Shaping an antibody against ZapC

The starting design is an antibody Fv that sits across a helix, a strand and several acidic loops of ZapC, a cell division protein from Idiomarina loihiensis. Every structure here, and every verdict on whether a change helps, hurts or preserves binding, is computed rather than measured.

Target sequence: MESESHWLWLFNTESGKLSVKLSDTDVFDTPYKPSQLVNIHFNEQMMDIEDATTFQIVSETLEAYPADKMPCAPQNAALNATAWCRFGRPQMPQSWHFQKSDISEWPLERRLCELNSGFDQGLFLILDTDDEFATCLLLSEGMQLSAIKSLRQYHVIKVTLNRLLPATVDLALSAQSNWGQQLA

Starting design: VH: QVQLVQSGAEVKKPGASVKLSCKASGYTFTEYYINWVRQAPGKGLEWIARIYPGSGSTYYNEKFKGRATLTADKSTSTAYMQLSSLRSEDTAVYFCARDRGAYWLKGYFDYWGQGTTVTVSS VL: DIVMTQSPSSLSASVGDRVTITCKASQGISSYVAWYQQKPGKAPKALIYSASTLQSGVPDRFTGSGSGTDFTLTISSLQPEDFADYFCQQHNSYPLTFGGGTKVEIK

Backbone model:
Amino acid sequence: MESESHWLWLFNTESGKLSVKLSDTDVFDTPYKPSQLVNIHFNEQMMDIEDATTFQIVSETLEAYPADKMPCAPQNAALNATAWCRFGRPQMPQSWHFQKSDISEWPLERRLCELNSGFDQGLFLILDTDDEFATCLLLSEGMQLSAIKSLRQYHVIKVTLNRLLPATVDLALSAQSNWGQQLA
Amino acid sequence: QVQLVQSGAEVKKPGASVKLSCKASGYTFTEYYINWVRQAPGKGLEWIARIYPGSGSTYYNEKFKGRATLTADKSTSTAYMQLSSLRSEDTAVYFCARDRGAYWLKGYFDYWGQGTTVTVSS
Amino acid sequence: DIVMTQSPSSLSASVGDRVTITCKASQGISSYVAWYQQKPGKAPKALIYSASTLQSGVPDRFTGSGSGTDFTLTISSLQPEDFADYFCQQHNSYPLTFGGGTKVEIK
Repeated sequence: MESESHWLWLFNTESGKLSVKLSDTDVFDTPYKPSQLVNIHFNEQMMDIEDATTFQIVSETLEAYPADKMPCAPQNAALNATAWCRFGRPQMPQSWHFQKSDISEWPLERRLCELNSGFDQGLFLILDTDDEFATCLLLSEGMQLSAIKSLRQYHVIKVTLNRLLPATVDLALSAQSNWGQQLA
Repeated sequence: QVQLVQSGAEVKKPGASVKLSCKASGYTFTEYYINWVRQAPGKGLEWIARIYPGSGSTYYNEKFKGRATLTADKSTSTAYMQLSSLRSEDTAVYFCARDRGAYWLKGYFDYWGQGTTVTVSS
Repeated sequence: DIVMTQSPSSLSASVGDRVTITCKASQGISSYVAWYQQKPGKAPKALIYSASTLQSGVPDRFTGSGSGTDFTLTISSLQPEDFADYFCQQHNSYPLTFGGGTKVEIK
């Protein structure tokens, strides 16, 4: 699927939401509050080539999985990932919500992970990694982090790499592909 | 204006070491990876390693592990590569290159230094 | 290691010709392919990333296509400044690996 060259970023001041105008009749709202975003003082703004590239890559990554194994529509995840990559406020790590793993490094080609809070285990899209941290976008419908705190779908959290677990969907597929060459 | 300026040509004997530099300007040095790639005369390109200057963290092609060492100096925005136990087959042009830094474009090199020629001969 | 097999190794062409260069990965790499141009004695210059996205400042006569294992760089109307070496590169997995190159020469 190609990104649409006519798509526009829109900040809807009535709803308070960063949105994408997909056509004259279709507007996609992101779930992010203005306090989570930067550089949002504009009327309408065209998606640039980097936005389109992010959307394409995320869509292709998620569409490679069987639809019944994904907790979200790939296009919705790709629109929210593109929005966060462009407008998301840099985050402080919040690793203490999650149980540690044995992982000390994360392979470049592994774009999905899971995190385990002890209350829930959720599927995430990795938006970025360095050698210390991963920035992760929740694909699962929601995830309980503690007795009183939850993370909502498409919301983003930053963790140290030693919290990452291999995604279950990748473990099933990795027996037949390059994704499975690194074993936990 | 993103720019990577590399140190001058080097002539070395087998068994010696060489330390190459790559000075970055026009962007925030600590927020992008620096990769090192070499090209032997008349040959293709070979990736050596990369460093994240923000943390100093490195990852090496297994072929060069134990001989190549990457470092970065944040105060001068300069990345370094040291290659030890040089052999004649290490004769090449060595490039530094910036990893684009977009979330999904790691490993894509949008800006390259001019290259440093290293000649290893007796 | 992912092997990138590039073909042809060289070709001769005239200004105005349509030129096609192919690159085949030894295993699936989705769309994580870049293309570079290199002139003699110079550093490579980025042309295309993510298989088909044009780097800023690159003329639209360059197009990239493909996904999975088979990738193509096409120059729709060759110009005098396009005579150079061309390399594909995968950025799916470490180690990062390059194709063997294609020399595009004046006929």

Numbering runs sequentially along each chain. Heavy-chain Trp104 lies against a largely hydrophobic target patch that includes Ile57, Val58, Leu125 and Leu127, with heavy-chain Tyr103 alongside. Heavy-chain Arg50, Arg100 and Lys106 form salt bridges with target Asp131, Glu50 and Asp128, respectively. The light chain covers the helix and the loop around target Leu108. Each round changes the best design so far, called the template.

1. Problem: Would heavy-chain R100T, G101P and K106Y make binding weaker or stronger? Solution: Far weaker, by prediction, so the template stays. Heavy-chain Arg100 and Lys106 pair with target Glu50 and Asp128, and neutral replacements cannot keep those salt bridges. That may be the cost, but the variant cannot be placed reliably on the target.

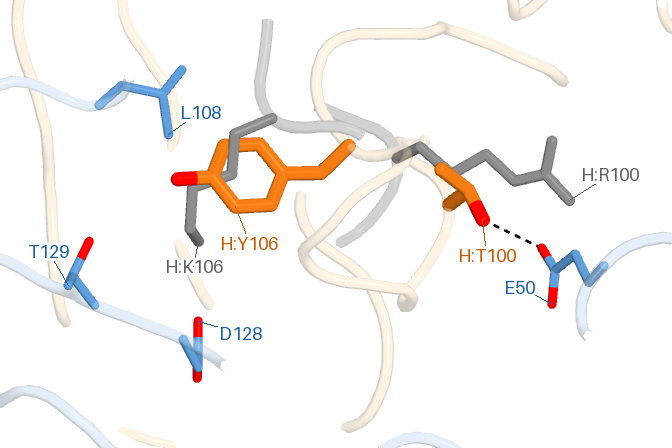
Heavy-chain K106Y and R100T, with old side chains in gray, new ones in orange, and target Glu50, Leu108, Asp128 and Thr129 in blue. Throughout, dashed lines are the polar contacts of just the one model drawn; the description keeps to bonds found in a majority of the models.

2. Problem: Is it true, as a colleague thinks, that heavy-chain R100S with G101P binds more poorly than the template? Solution: No, predicted binding is stronger, and both changes carry forward. The bridge to target Glu50 disappears, and neither new residue holds a contact, though heavy-chain Lys106 gains a hydrogen bond to target Thr129. Proline may help by stiffening the CDR-H3 loop, but it is not tested alone.

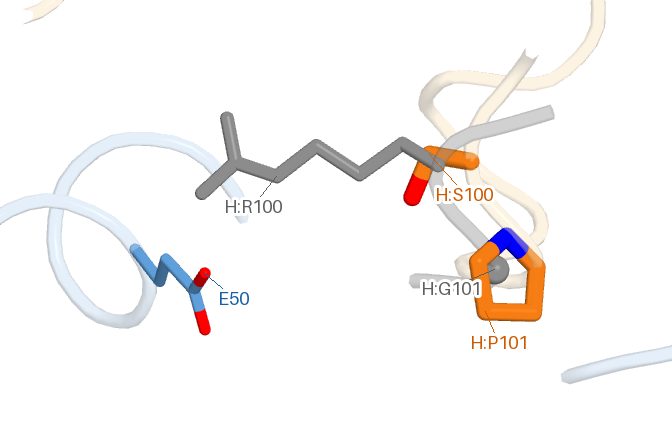
Heavy-chain R100S and G101P near target Glu50.

3. Problem: With heavy-chain S100T and P101Y, would you call the result a stronger or weaker binder? Solution: Weaker, as modelled, and the template stands. Neither position holds the target before or after. Contacts shift nearby: heavy-chain Trp104 gains target Thr61, while heavy-chain Tyr103 loses target Arg111, suggesting an effect on loop shape.

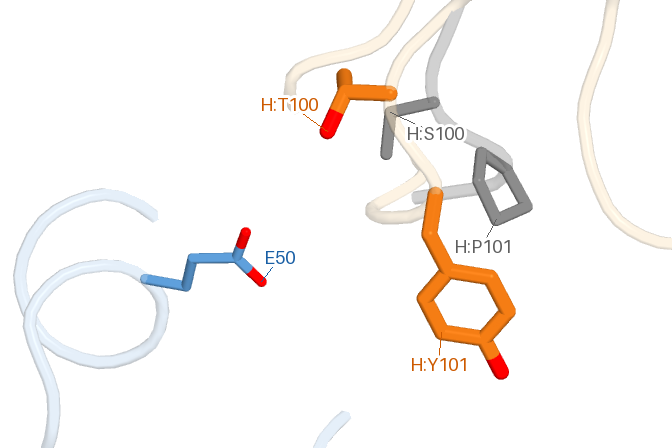
Heavy-chain S100T and P101Y near target Glu50.

4. Problem: Would heavy-chain S100R bind more weakly than the template, or more strongly? Solution: Slightly more weakly, the prediction says, so serine stays. Arginine restores the salt bridge to target Glu50, yet brings no net benefit. Perhaps confining this long side chain and stripping away its water costs more than the bridge returns.

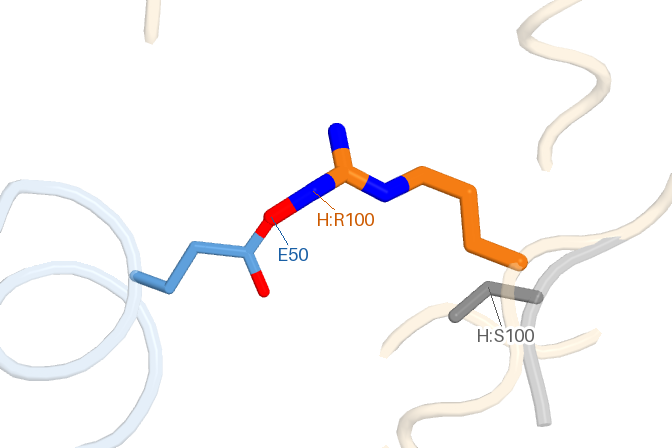
Heavy-chain S100R beside target Glu50.

5. Problem: A colleague expects light-chain S50Q to weaken binding; do you agree? Solution: Yes, predicted binding falls sharply, and the change is dropped. Light-chain Ser50 only grazes target Thr53 and Ile57. Glutamine may be too long to fit against that helix, though no dependable structure of the variant emerges to show it.

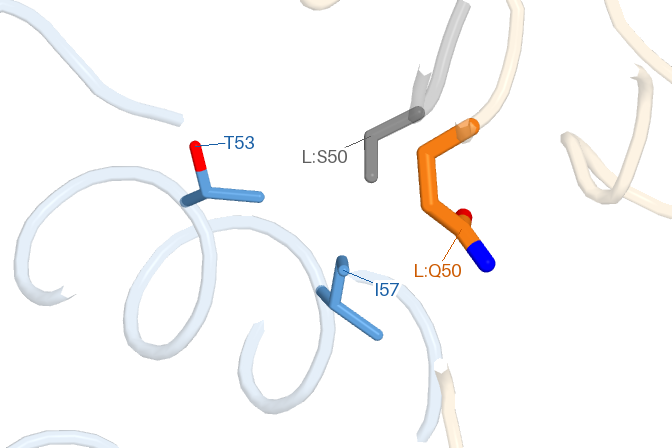
Light-chain S50Q beside target Thr53 and Ile57.

6. Problem: If heavy-chain S100T and P101R are made, is the binder stronger or weaker? Solution: Probably weaker, as computed, so the template remains. Neither the old nor the new residues contact the target steadily, which leaves the result unexplained.

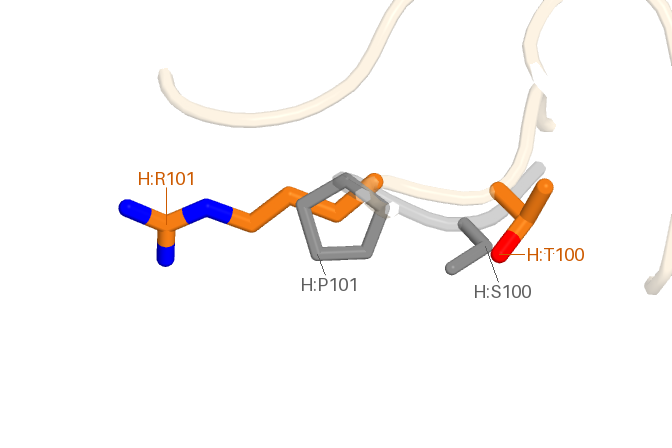
Heavy-chain P101R and S100T, with no target residue close enough to draw.

7. Problem: Would heavy-chain A102R with light-chain G28D weaken or strengthen binding? Solution: Predicted binding is far stronger, and this becomes the template. Where alanine has no lasting contact, heavy-chain Arg102 lies against target Cys85, hydrogen-bonds to the backbone of target Leu127 and forms a salt bridge with target Asp128. Heavy-chain Tyr33 also engages target Thr129 through Asp131, while heavy-chain Tyr103 loses some packing. Light-chain position 28 stays out of contact, so arginine on this acidic surface is the likelier cause, although the changes are not separated.

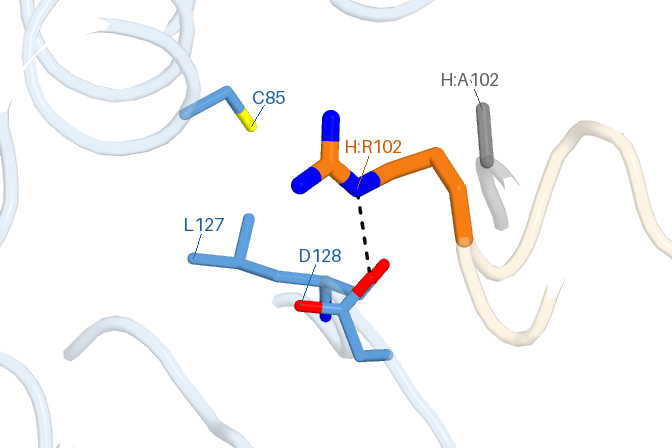
Heavy-chain A102R with target Cys85, Leu127 and Asp128.

8. Problem: Do heavy-chain Y52N and R102K reduce binding, as a colleague suspects? Solution: Yes, modelled binding drops, and neither is kept. Heavy-chain Lys102 pairs with target Glu50 but gives up arginine's network around target Asp128, perhaps because lysine lacks that broad, flat hydrogen-bonding tip. Heavy-chain Asn52 trades tyrosine's packing on target Asp130 for a hydrogen bond to target Asp131. Either change could be responsible.

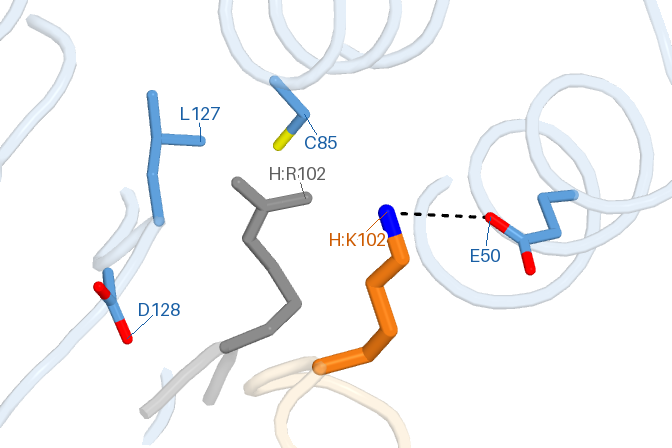
Heavy-chain R102K with target Glu50, Cys85, Leu127 and Asp128.

9. Problem: Would you call a variant with heavy-chain S57Y and S100T plus light-chain L96Y stronger or weaker? Solution: Slightly weaker, by prediction, so it is set aside. Heavy-chain Tyr57 rests on target Asp130 and Asp131 but loses serine's hydrogen bond. Heavy-chain Thr100 brushes target Glu50, and light-chain Tyr96 newly reaches target Leu108. The whole antibody shifts, however, and heavy-chain Tyr33 loses its hold, which may offset the added packing.

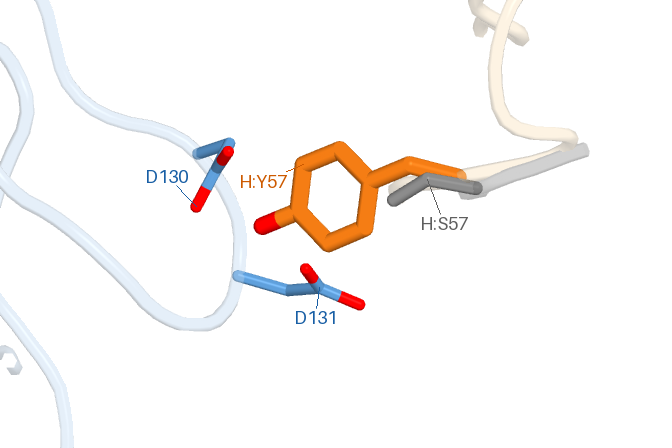
Heavy-chain S57Y near target Asp130 and Asp131, with the old binder laid onto the new pose.

10. Problem: Would heavy-chain S100T and R102G with light-chain D28G bind more weakly or more strongly? Solution: More weakly, as computed, and the template holds. None of the new residues keeps a target contact. The heavy-chain Arg102 network vanishes, along with contacts from heavy-chain Tyr33, and renewed packing by heavy-chain Tyr103 apparently cannot compensate.

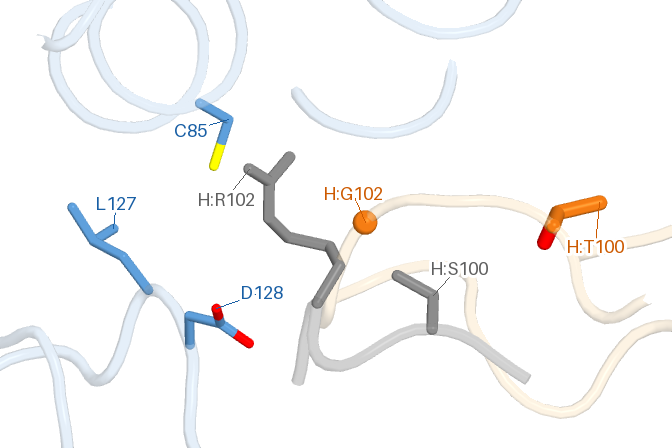
Heavy-chain R102G and S100T with target Cys85, Leu127 and Asp128.

11. Problem: A colleague thinks heavy-chain S55R, K106R and Y108W make a poorer binder; is that so? Solution: No, predicted binding is slightly stronger, and all three join the template. Heavy-chain Arg55 turns serine's glancing touch into salt bridges with target Asp130 and Glu132 and packing on target Phe133, though it nears the like charge of target Lys158. Heavy-chain Arg106 exchanges lysine's packing on target Leu108 for a bridge to target Asp128 and a hydrogen bond to the target Thr129 backbone. Heavy-chain position 108 remains out of contact. Better charge pairing plausibly explains the gain.

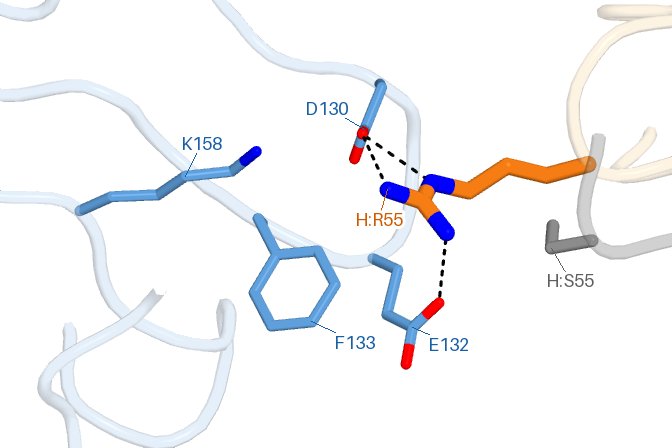
Heavy-chain S55R with target Asp130, Glu132, Phe133 and Lys158.

12. Problem: If heavy-chain Y52Q and light-chain S30K are made, is the result stronger or weaker? Solution: Neither, since computed binding is comparable, and the template stays. Heavy-chain Gln52 loses tyrosine's packing on target Asp130. Light-chain Lys30 skims target Thr61 and Glu109, much as serine skims target Glu60, so its added charge finds no salt bridge.

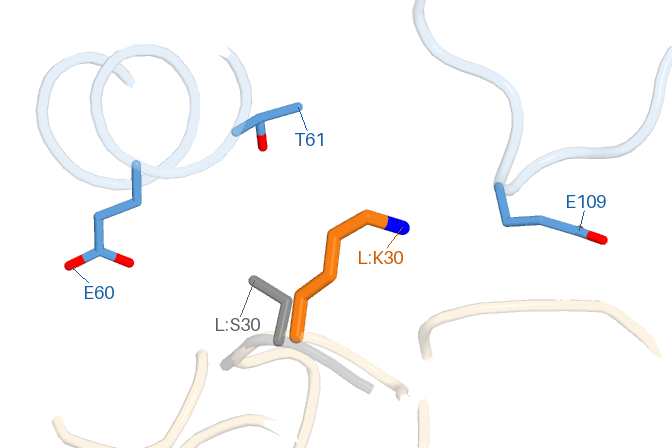
Light-chain S30K near target Glu60, Thr61 and Glu109.

13. Problem: Would heavy-chain Y52K and K65Q with light-chain L96Y weaken or strengthen binding? Solution: Probably neither; the prediction is roughly equal, and none is kept. Heavy-chain positions 52 and 55 lose target Asp130, while light-chain Tyr96 gains target Leu108. Heavy-chain position 65 has no steady contact either way. The gains and losses may simply cancel.

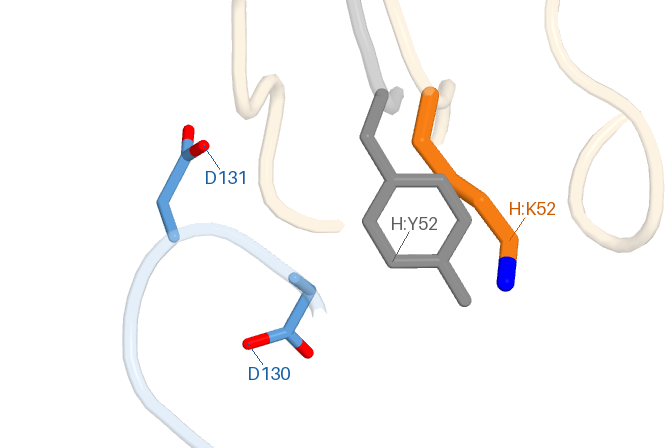
Heavy-chain Y52K near target Asp130 and Asp131.

14. Problem: Is it true, as a colleague believes, that heavy-chain S57Y and S100T with light-chain K24Q bind more poorly? Solution: No, modelled binding improves slightly, making this the template. Heavy-chain Tyr57 spreads across target Asp130, Asp131 and Glu132, replacing serine's hydrogen bond to Asp131 with one to Glu132, while heavy-chain Arg55 releases target Asp130 and Phe133. Heavy-chain Thr100 just reaches target Glu50, and light-chain position 24 stays clear. The same heavy-chain pair appears in round 9, so its value seems to depend on the surrounding changes.

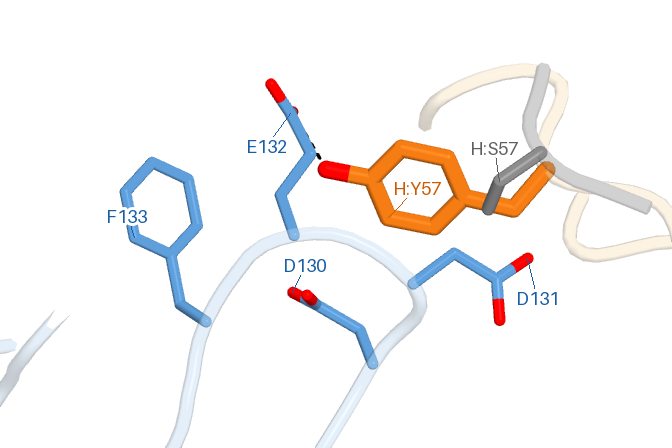
Heavy-chain S57Y with target Asp130, Asp131, Glu132 and Phe133.

15. Problem: With light-chain Y49F, would you call the binder stronger or weaker? Solution: Neither; predicted binding is about the same, and tyrosine stays. Tyrosine lightly touches target Ile49, Glu50 and Thr53, and phenylalanine only the last of these. The hydroxyl appears to contribute little.

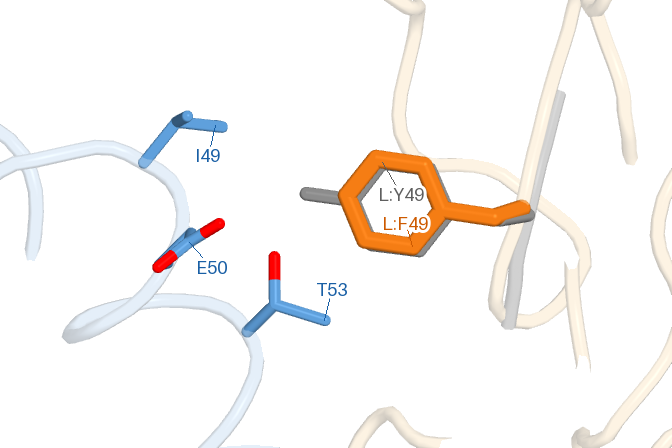
Light-chain Y49F near target Ile49, Glu50 and Thr53.

The best design comes from round 14. It has a confidently modelled interface and is predicted to bind far better than the start. It carries heavy-chain S55R, S57Y, R100T, G101P, A102R, K106R and Y108W, plus light-chain K24Q and G28D.

Final design: VH: QVQLVQSGAEVKKPGASVKLSCKASGYTFTEYYINWVRQAPGKGLEWIARIYPGRGYTYYNEKFKGRATLTADKSTSTAYMQLSSLRSEDTAVYFCARDTPRYWLRGWFDYWGQGTTVTVSS VL: DIVMTQSPSSLSASVGDRVTITCQASQDISSYVAWYQQKPGKAPKALIYSASTLQSGVPDRFTGSGSGTDFTLTISSLQPEDFADYFCQQHNSYPLTFGGGTKVEIK

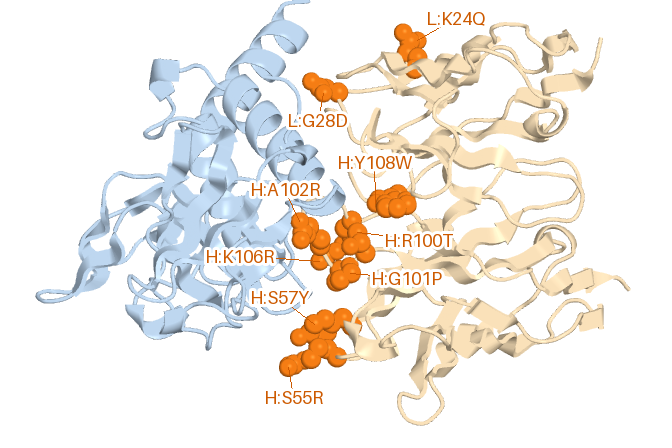
The whole final complex, with the target in pale blue, the binder in pale orange and side chains that differ from the start as orange spheres.

Against ZapC, the predictions favor an aromatic core surrounded by well-placed arginines. Heavy-chain Tyr103 and Trp104 and light-chain Tyr32 and Tyr94 together cover target Ile57, Val58, Leu108, Leu125 and Leu127, although no round tests replacing them. Heavy-chain Arg50, Arg55 and Arg106 meet target Asp131, Glu132 and Asp128, and heavy-chain Tyr57 can lie along the same acidic stretch. Heavy-chain Arg102 arrives with the largest gain and ends up paired with target Glu50 and Asp51. Behind these contacts, the favored designs have serine or threonine at heavy-chain position 100 and proline at 101.

The predictions argue against glutamine in place of the small light-chain Ser50 and, mildly, against arginine at heavy-chain position 100, despite its salt bridge. Variants that replace heavy-chain Pro101 or Arg102, or remove the positive charge at heavy-chain position 106, also fare worse, though always alongside other changes. Positive charge seems to suit this target where it reaches an acidic partner and also adds packing or backbone hydrogen bonds.